Biochemist: The target is an LHH domain-containing protein from Bacillales: MEATLNLEPVKIEAVTLKSNEVVIDEGVNYKTLEEALTEASPEEIKIYEDAPLKETTVNSREVLTRTDIDYEAKDQFGRTNLERMEEGLAPLVDGEPIELHHIGQEMDSPLAELTRTEHRGEANYSVLHDAAKDSEINRTVFNLEKEAHWRARAEQIKTAGGIG

The starting design is a 90-residue minibinder: NEEKIKEVELRMRVVDMMINTIDSEDEIAHYVRQIILSSSSEERKKFFKKLYDEMNKIPETPNYKEDLKKFKKILKRGYKFLKKELKKLQ

Folding the sequences together gives this model.
Amino acid sequence: MEATLNLEPVKIEAVTLKSNEVVIDEGVNYKTLEEALTEASPEEIKIYEDAPLKETTVNSREVLTRTDIDYEAKDQFGRTNLERMEEGLAPLVDGEPIELHHIGQEMDSPLAELTRTEHRGEANYSVLHDAAKDSEINRTVFNLEKEAHWRARAEQIKTAGGIG
Amino acid sequence: NEEKIKEVELRMRVVDMMINTIDSEDEIAHYVRQIILSSSSEERKKFFKKLYDEMNKIPETPNYKEDLKKFKKILKRGYKFLKKELKKLQ
Repeated sequence: MEATLNLEPVKIEAVTLKSNEVVIDEGVNYKTLEEALTEASPEEIKIYEDAPLKETTVNSREVLTRTDIDYEAKDQFGRTNLERMEEGLAPLVDGEPIELHHIGQEMDSPLAELTRTEHRGEANYSVLHDAAKDSEINRTVFNLEKEAHWRARAEQIKTAGGIG
Repeated sequence: NEEKIKEVELRMRVVDMMINTIDSEDEIAHYVRQIILSSSSEERKKFFKKLYDEMNKIPETPNYKEDLKKFKKILKRGYKFLKKELKKLQ
């Protein structure tokens, strides 16, 4: 019971949430998928080709987004995946959250929506990640990007009637 | 004193819930951030902001279960701090 008080939707202190989510990208030029994938190894490209992904634009950034999300599936608290995304949370696939990966490991890289296995699985992690680049992703900024990404995806789904 | 006790107990319950029921570091960070944004209590904001700042320093690694344990360790330290604060009030 007490847990549900802290899981309620955030009351809008509207300026902070909205300004943190989108306005930051003024003047940012994101790399295209073409630019990022040109530098990717054949092994990295295969990871993306084997995953159920399609090319989309989210928050003015090119993204490989998933085609296999069940937006009506519910988490342990009874929220649907769409409701999770509206709050800025990743949707669940097989009970696990989808993760965002920067293609090329730079803050201006395109993103890929990957399962934990696709992203962090032993065979894939070293293909997707150059250890020398790990520090180039600012986790504080990335946390805001993740929330903004999922909220924008939710809006796309609601507008398109579930196109994914 | 009674209201302070209830506030500390509420924070302990929230932290305990995240420790025991949430299995995603991103979801933990999300709820901590949402508590910060939605709280009217400056003491509550300060407490959770400390936890949030520590969580943001943890790098992502291939071992996501160990990464989650690091997040939960931060929560457990916060719980212990609150337990000591509660003892002072009683």

Where does it sit?

Structural biologist: Against a largely helical, arginine-rich surface. Binder helix 2 faces the target's Arg79, Arg84, Leu89, Lys146 and Glu147, while helix 4 and the loop before it cover the target's Arg116, Arg120 and Tyr125. All structures and binding effects here are model predictions, with no assay behind them.

Biochemist: Take T21Q+D26Y+P59I+T61E. Binder Asp26 salt-bridges target Lys146. Binder Thr21 and Thr61 make backbone hydrogen bonds to target Gln76 and Arg120, and Pro59 grazes target Arg139. What happens to binding?

Structural biologist: It is predicted to become much weaker, with no reliable pose. Tyrosine cannot keep the salt bridge, and replacing proline may loosen the loop, but any of the four could be responsible.

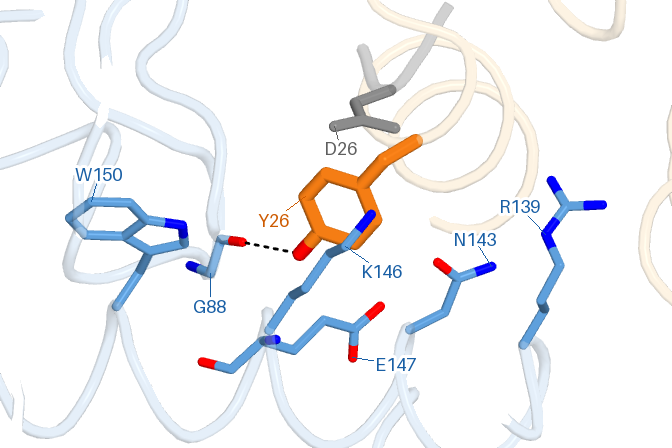
D26Y near target Asn143, Lys146 and Glu147, with the old side chain gray, the new one orange and target residues blue. In every panel, a dashed line is a polar contact in that particular model; the discussion ignores those that don't recur across predictions.

Biochemist: Binder Tyr31 rests on target Leu7 and hydrogen-bonds to Arg79. Does Y31W bind more strongly than the running best?

Structural biologist: No, predicted binding about matches it, so tyrosine stays. Tryptophan loses the hydrogen bond and only brushes Leu7, suggesting neither contact is essential.

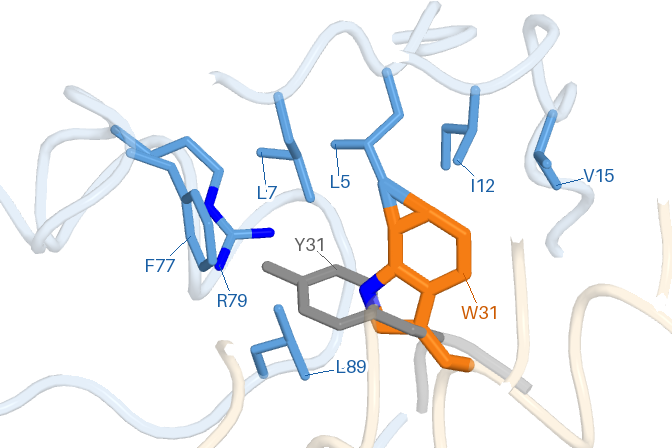
Y31W near target Leu7, Phe77 and Arg79.

Biochemist: D26E+D67N alters the binder's salt bridges to target Lys146 and Arg120, respectively. Would I regret ordering it?

Structural biologist: Probably; modelled binding gets worse. Binder Glu26 keeps its bridge but approaches the target's like-charged Glu99, while neutral Asn67 loses contact. Binder Glu25 and Glu27 also let go of target Arg116 and Leu89, respectively. Repulsion and lost charge pairing could both contribute.

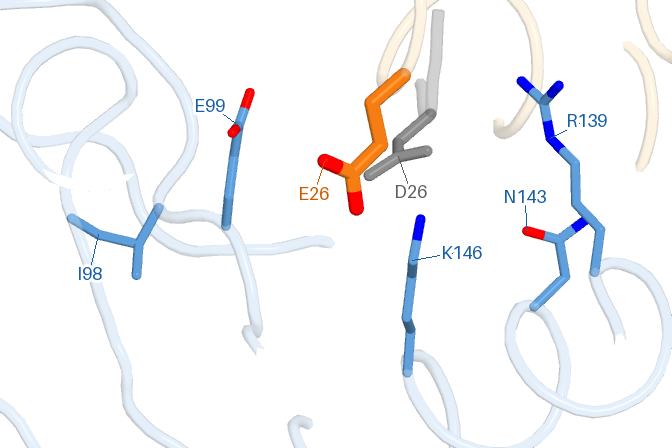
D26E near target Glu99 and Lys146.

Biochemist: Binder Gln34 skims target Val10, Glu147 and Arg151, and binder Leu37 lies against target Leu17. What's the verdict on Q34F+L37R?

Structural biologist: Unfavorable: weaker predicted binding. Phe34 meets target Leu5. Arg37 bridges to target Glu147 and touches Ser19, but sits near the positive Arg151, which may offset the gain. Binder Arg33 also shifts its packing from target Leu144 to Asn143.

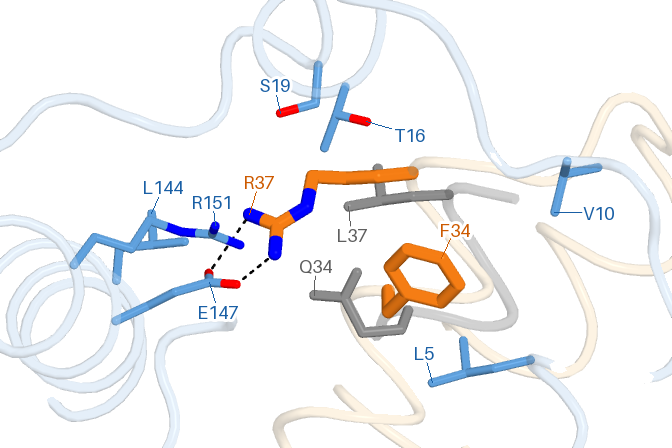
Q34F and L37R near target Leu5, Ser19, Glu147 and Arg151.

Biochemist: Binder Glu60 salt-bridges target Arg120 and makes a backbone hydrogen bond to Tyr125, though it lies near Glu99. True or false: Q34E+E60S, which also replaces that lightly touching glutamine, costs binding.

Structural biologist: True, the model expects a loss. Glu34 only grazes target Arg151. Ser60 keeps the Tyr125 bond but gives up Arg120, as does its neighbor Thr61. That may outweigh any relief from the repulsion with Glu99.

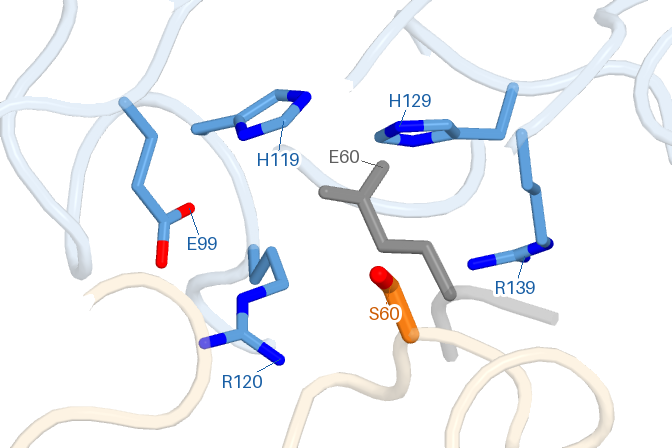
E60S near target Glu99, Arg120 and Arg139.

Biochemist: Binder Tyr31 contacts target Leu7 and Arg79, and binder Arg33 holds target Leu144 and Glu147. Binder Tyr64 lies on target Arg116 and Arg120, and Asp67 bridges to the latter. What does Y31H+R33K+Y64K+D67N do?

Structural biologist: Predicted binding falls sharply, and no convincing pose emerges. Adding a positive charge and removing a negative one beside the target's arginines is a plausible cause, though untested alone.

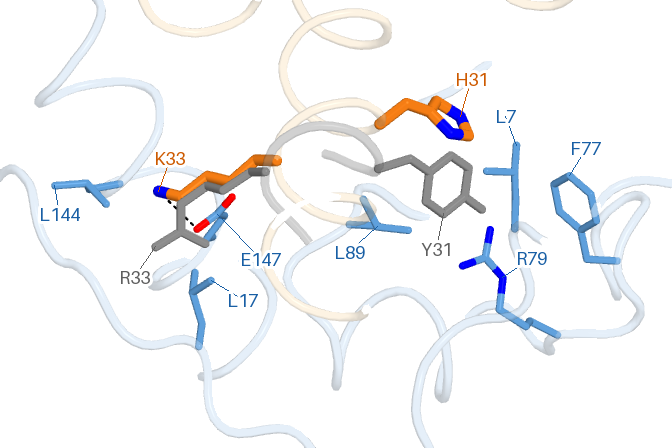
Y31H and R33K near target Arg79, Leu144 and Glu147.

Biochemist: Binder Val8 has no steady contact, Thr21 bonds to target Gln76, Gln34 touches lightly, and Leu37 meets target Leu17. Does V8I+T21E+Q34N+L37A beat the running best?

Structural biologist: No, computed binding is about level, so nothing carries forward. Ile8 stays clear, Glu21 keeps the backbone bond, Asn34 rests on target Val15, and Ala37 just reaches target Thr16. The leucine's contact seems dispensable in this combination.

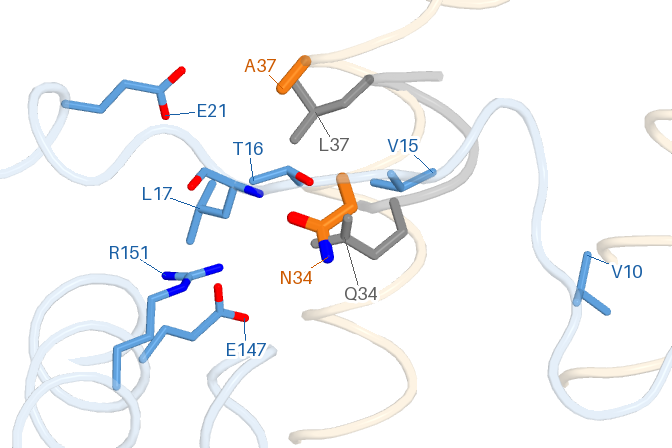
Q34N and L37A near target Val15, Thr16 and Leu17.

Biochemist: Binder Met17 and Leu37 lean on target Leu7 and Leu17, respectively. Binder His30 touches target Leu89 and hydrogen-bonds to Glu147, while binder Ile58 grazes target Arg139. Is M17A+H30K+L37R+I58V an order I'd regret?

Structural biologist: Probably, since predicted binding drops. Ala17 and Val58 lose contact. Lys30 keeps Leu89 but bonds to the backbone of target Glu87, and Arg37 bridges to Glu147. The pose shifts, costing packing on target Lys146 and Leu144 and the binder's Glu60 bridge to Arg120. The new contacts apparently don't compensate.

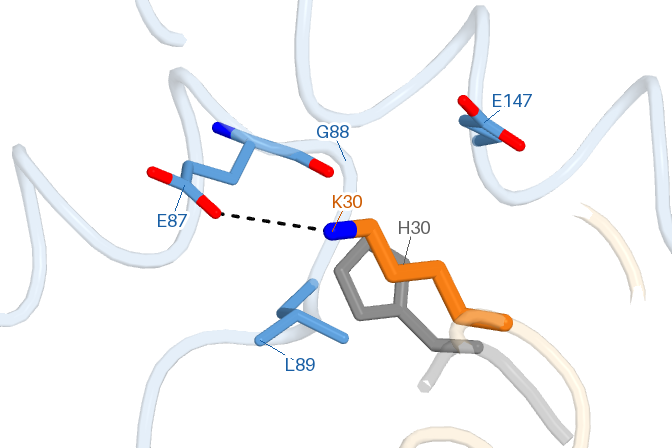
H30K near target Glu87, Leu89 and Glu147.

Biochemist: Binder Glu27 bridges target Arg79 and Arg84 and lies on Leu89, near Asp75. Binder Asp23 and Tyr52 brush target Arg116 and Asn143, and binder Thr61 bonds to target Arg120. Your verdict on D23E+E27Q+Y52V+T61A?

Structural biologist: Strongly unfavorable in the prediction, with no dependable pose. Glutamine has glutamate's shape without its charge, so I suspect the lost double salt bridge, though three other mutations accompany it.

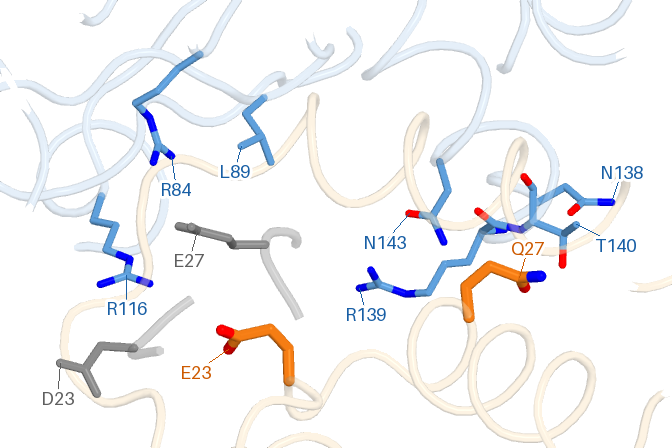
E27Q and D23E laid onto the earlier design's pose, near target Arg84, Leu89 and Arg116.

Biochemist: Binder Leu10 and Lys72 have no steady contacts, Thr21 bonds to target Gln76, and Gln34 skims target Val10, Glu147 and Arg151. True or false: L10E+T21E+Q34K+K72R costs binding.

Structural biologist: False; it gains predicted binding and becomes the running best. Lys34 forms a salt bridge with target Glu87, Glu21 keeps the backbone bond, and Glu10 and Arg72 stay clear. The pose shifts, bringing binder Glu60 against target Tyr125. The new bridge may help, but all four mutations go forward with the credit undivided.

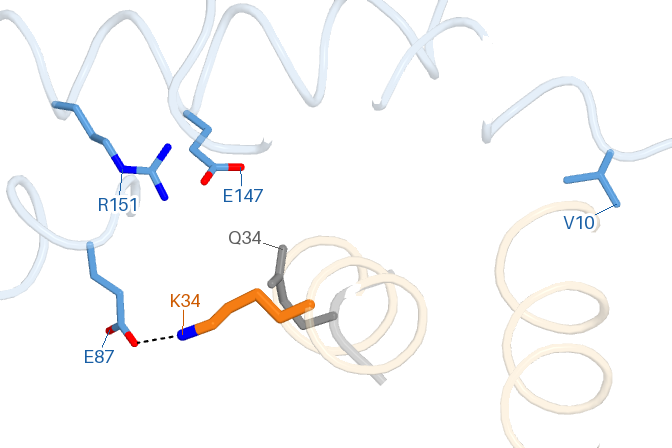
Q34K near target Glu87, Glu147 and Arg151.

Biochemist: Binder Glu21 now bonds to target Gln76, and Glu27 still holds target Arg79, Arg84 and Leu89. Binder Ile36 and Lys84 have no steady partners. How does E21L+E27Y+I36L+K84R affect binding?

Structural biologist: The model makes it far weaker and cannot place the binder with confidence. Removing two acids from a binder facing so many arginines may be the reason.

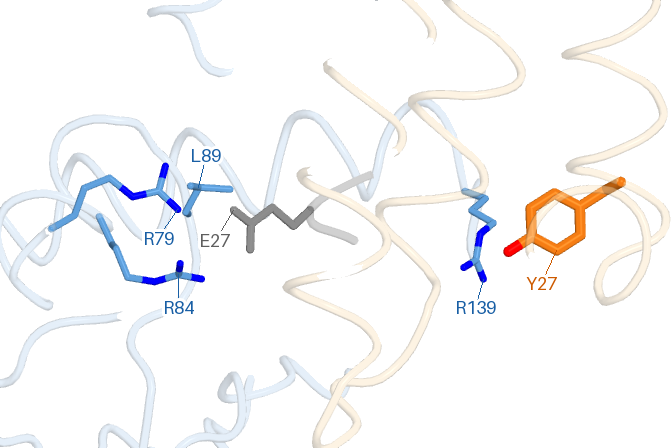
E27Y laid onto the earlier design's pose, near target Arg79, Arg84 and Leu89.

Biochemist: Binder Arg33 holds target Leu144 and Glu147, and binder Glu60 holds target Arg120 and Tyr125. Binder Phe81 and Lys84 make no steady contact. Does R33G+E60T+F81I+K84V strengthen binding?

Structural biologist: No, it is expected to weaken. The pose shifts, with Gly33, Ile81 and Val84 out of contact. Thr60 still touches both partners and adds a hydrogen bond to target Arg139, but both mutated salt bridges are gone. Glycine may also destabilize helix 2.

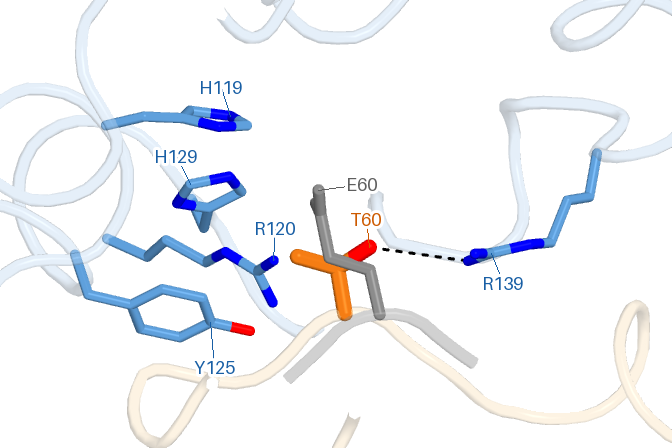
E60T near target Arg120, Tyr125 and Arg139.

Biochemist: E27I alone replaces the binder glutamate that contacts target Arg79, Arg84 and Leu89. Would I regret that one?

Structural biologist: Very likely; predicted binding is far worse, with no trustworthy pose. Isoleucine might suit Leu89, but it cannot pair with the arginines. Glutamine and tyrosine also lacked the charge, and this single mutation points to it most directly.

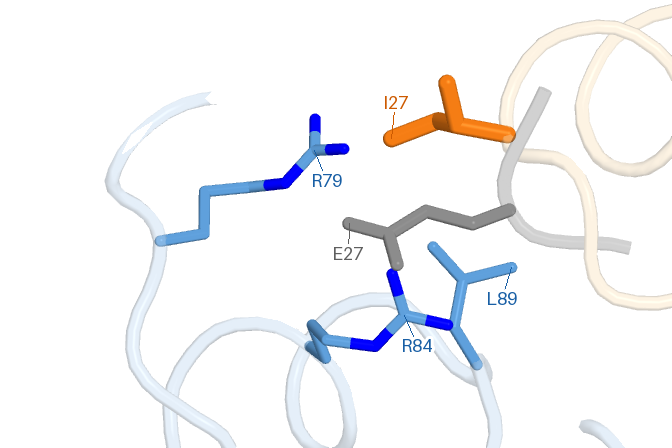
E27I near target Arg79, Arg84 and Leu89.

Biochemist: Binder Glu25 bridges target Arg116 and Arg120, and Tyr64 lies against both. Binder Glu21 bonds to target Gln76, while Ile36 has no partner. What's the verdict on E21Y+E25D+I36K+Y64E?

Structural biologist: Very unfavorable: much weaker modelled binding, and no settled pose. Aspartate may be too short, and Glu64 lacks a ring to lie against the arginines, even though its charge suits them. The effects can't be separated.

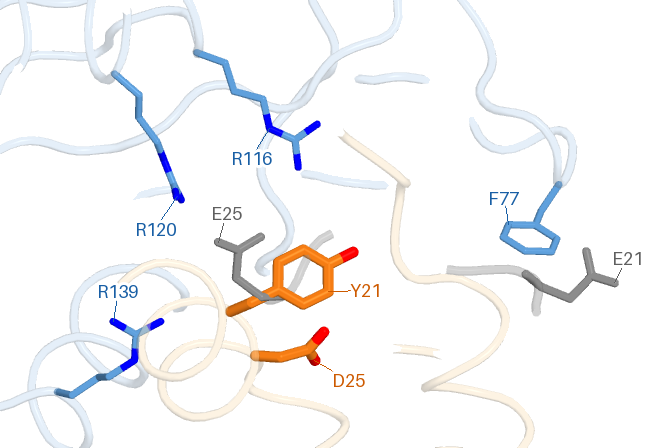
E21Y and E25D laid onto the earlier design's pose, near target Phe77, Arg116 and Arg120.

Biochemist: Binder Ser24 grazes target Pro97 and Arg116, Asp26 bridges target Lys146, Tyr64 covers the same two arginines, and Lys88 is free. True or false: S24T+D26S+Y64R+K88F costs binding.

Structural biologist: True, and the predicted loss is large, leaving no credible pose. Serine cannot keep the bridge. Lysine, glutamate and now arginine at binder position 64 have all accompanied large losses, hinting that the ring matters, though none was tried alone.

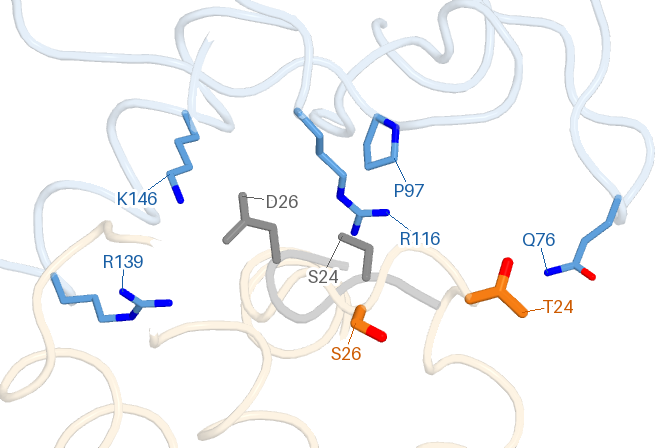
S24T and D26S laid onto the earlier design's pose, near target Pro97, Arg116 and Lys146.

Biochemist: Binder Arg11, in helix 1, makes no steady contact with the target. What consequence does R11K have?

Structural biologist: Predicted binding becomes stronger, making this the running best. Lys11 has no partner either, but the pose shifts. Binder Met17 and Ile22 settle on target Phe77 and binder Ser24 on target Pro97, while Glu60 stops packing against target Tyr125. The added packing may help, but the contacts don't explain how this swap brings it about.

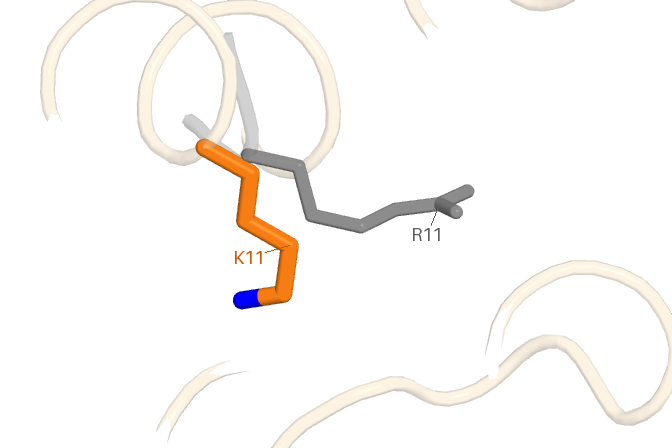
R11K with the old binder laid onto the new pose, and no target residue close enough to draw.

Biochemist: Binder Tyr64 now rests only on target Arg116, and Met55 in helix 3 has no steady contact. Does M55L+Y64F improve on the running best?

Structural biologist: Yes, stronger binding is predicted, and both mutations are kept. Phe64 lies against target Arg116, Arg120 and Gly121, while Leu55 stays clear. As the pose shifts, binder Asn56 gains a backbone hydrogen bond to target Arg139, and binder Pro62 meets target Glu122. Dropping the hydroxyl may let the ring sit closer, though Leu55 could contribute indirectly.

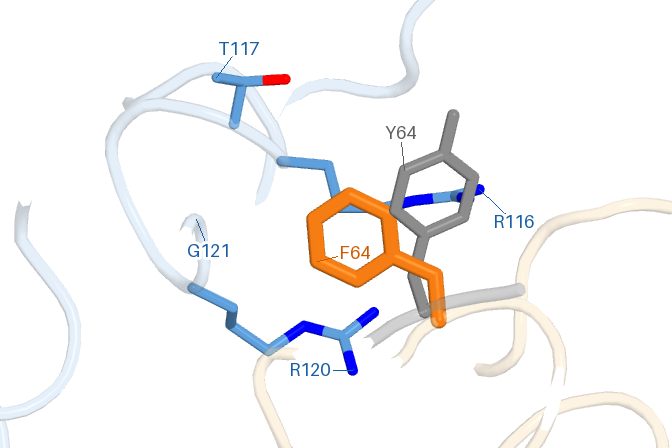
Y64F near target Arg116, Arg120 and Gly121.

Biochemist: Which design is best overall?

Structural biologist: That one, which carries L10E+R11K+T21E+Q34K+M55L+Y64F+K72R. Its predicted binding is far better than the starting design's, and its interface is modelled with confidence. Its sequence is: NEEKIKEVEEKMRVVDMMINEIDSEDEIAHYVRKIILSSSSEERKKFFKKLYDELNKIPETPNFKEDLKKFRKILKRGYKFLKKELKKLQ

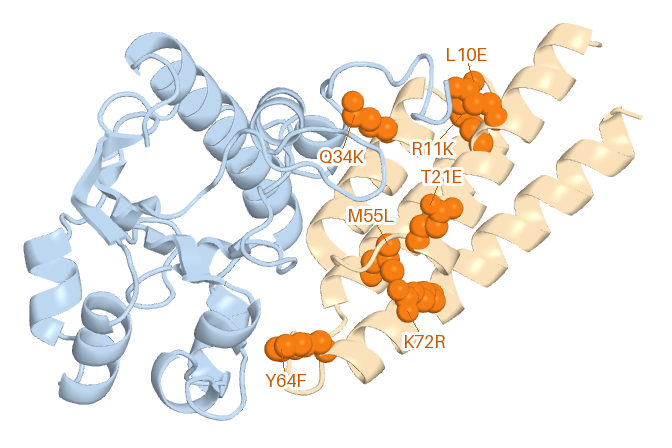
The final complex, with the target pale blue, the binder pale orange and side chains that differ from the start as orange spheres.

Biochemist: So what does this target want from a binder?

Structural biologist: The predictions favor acids facing its basic residues. The clearest case is binder Glu27, between target Arg79 and Arg84. Binder Asp26 pairs with target Lys146, and binder Glu25 and Asp67 with target Arg120. In the other direction, binder Arg33 and His30 engage target Glu147. The bridge from binder Lys34 is absent from the final model, so it looks less central.

They also favor an uncharged ring at binder position 64, against target Arg116 and Arg120, and hydrophobic Met17 and Ile22 on target Phe77. Binder Tyr52 and Asn56 hydrogen-bond to target Asn143, and the loop from Ile58 to Thr61 makes backbone bonds to target Arg139, Tyr125 and Arg120. Binder position 31 tolerates tyrosine or tryptophan.

Above all, the predictions argue against removing the charge at binder position 27. More tentatively, because these came in combinations, avoid a charged residue at 64, arginine at 37, and replacing Asp26, Arg33, Glu60 or Asp67.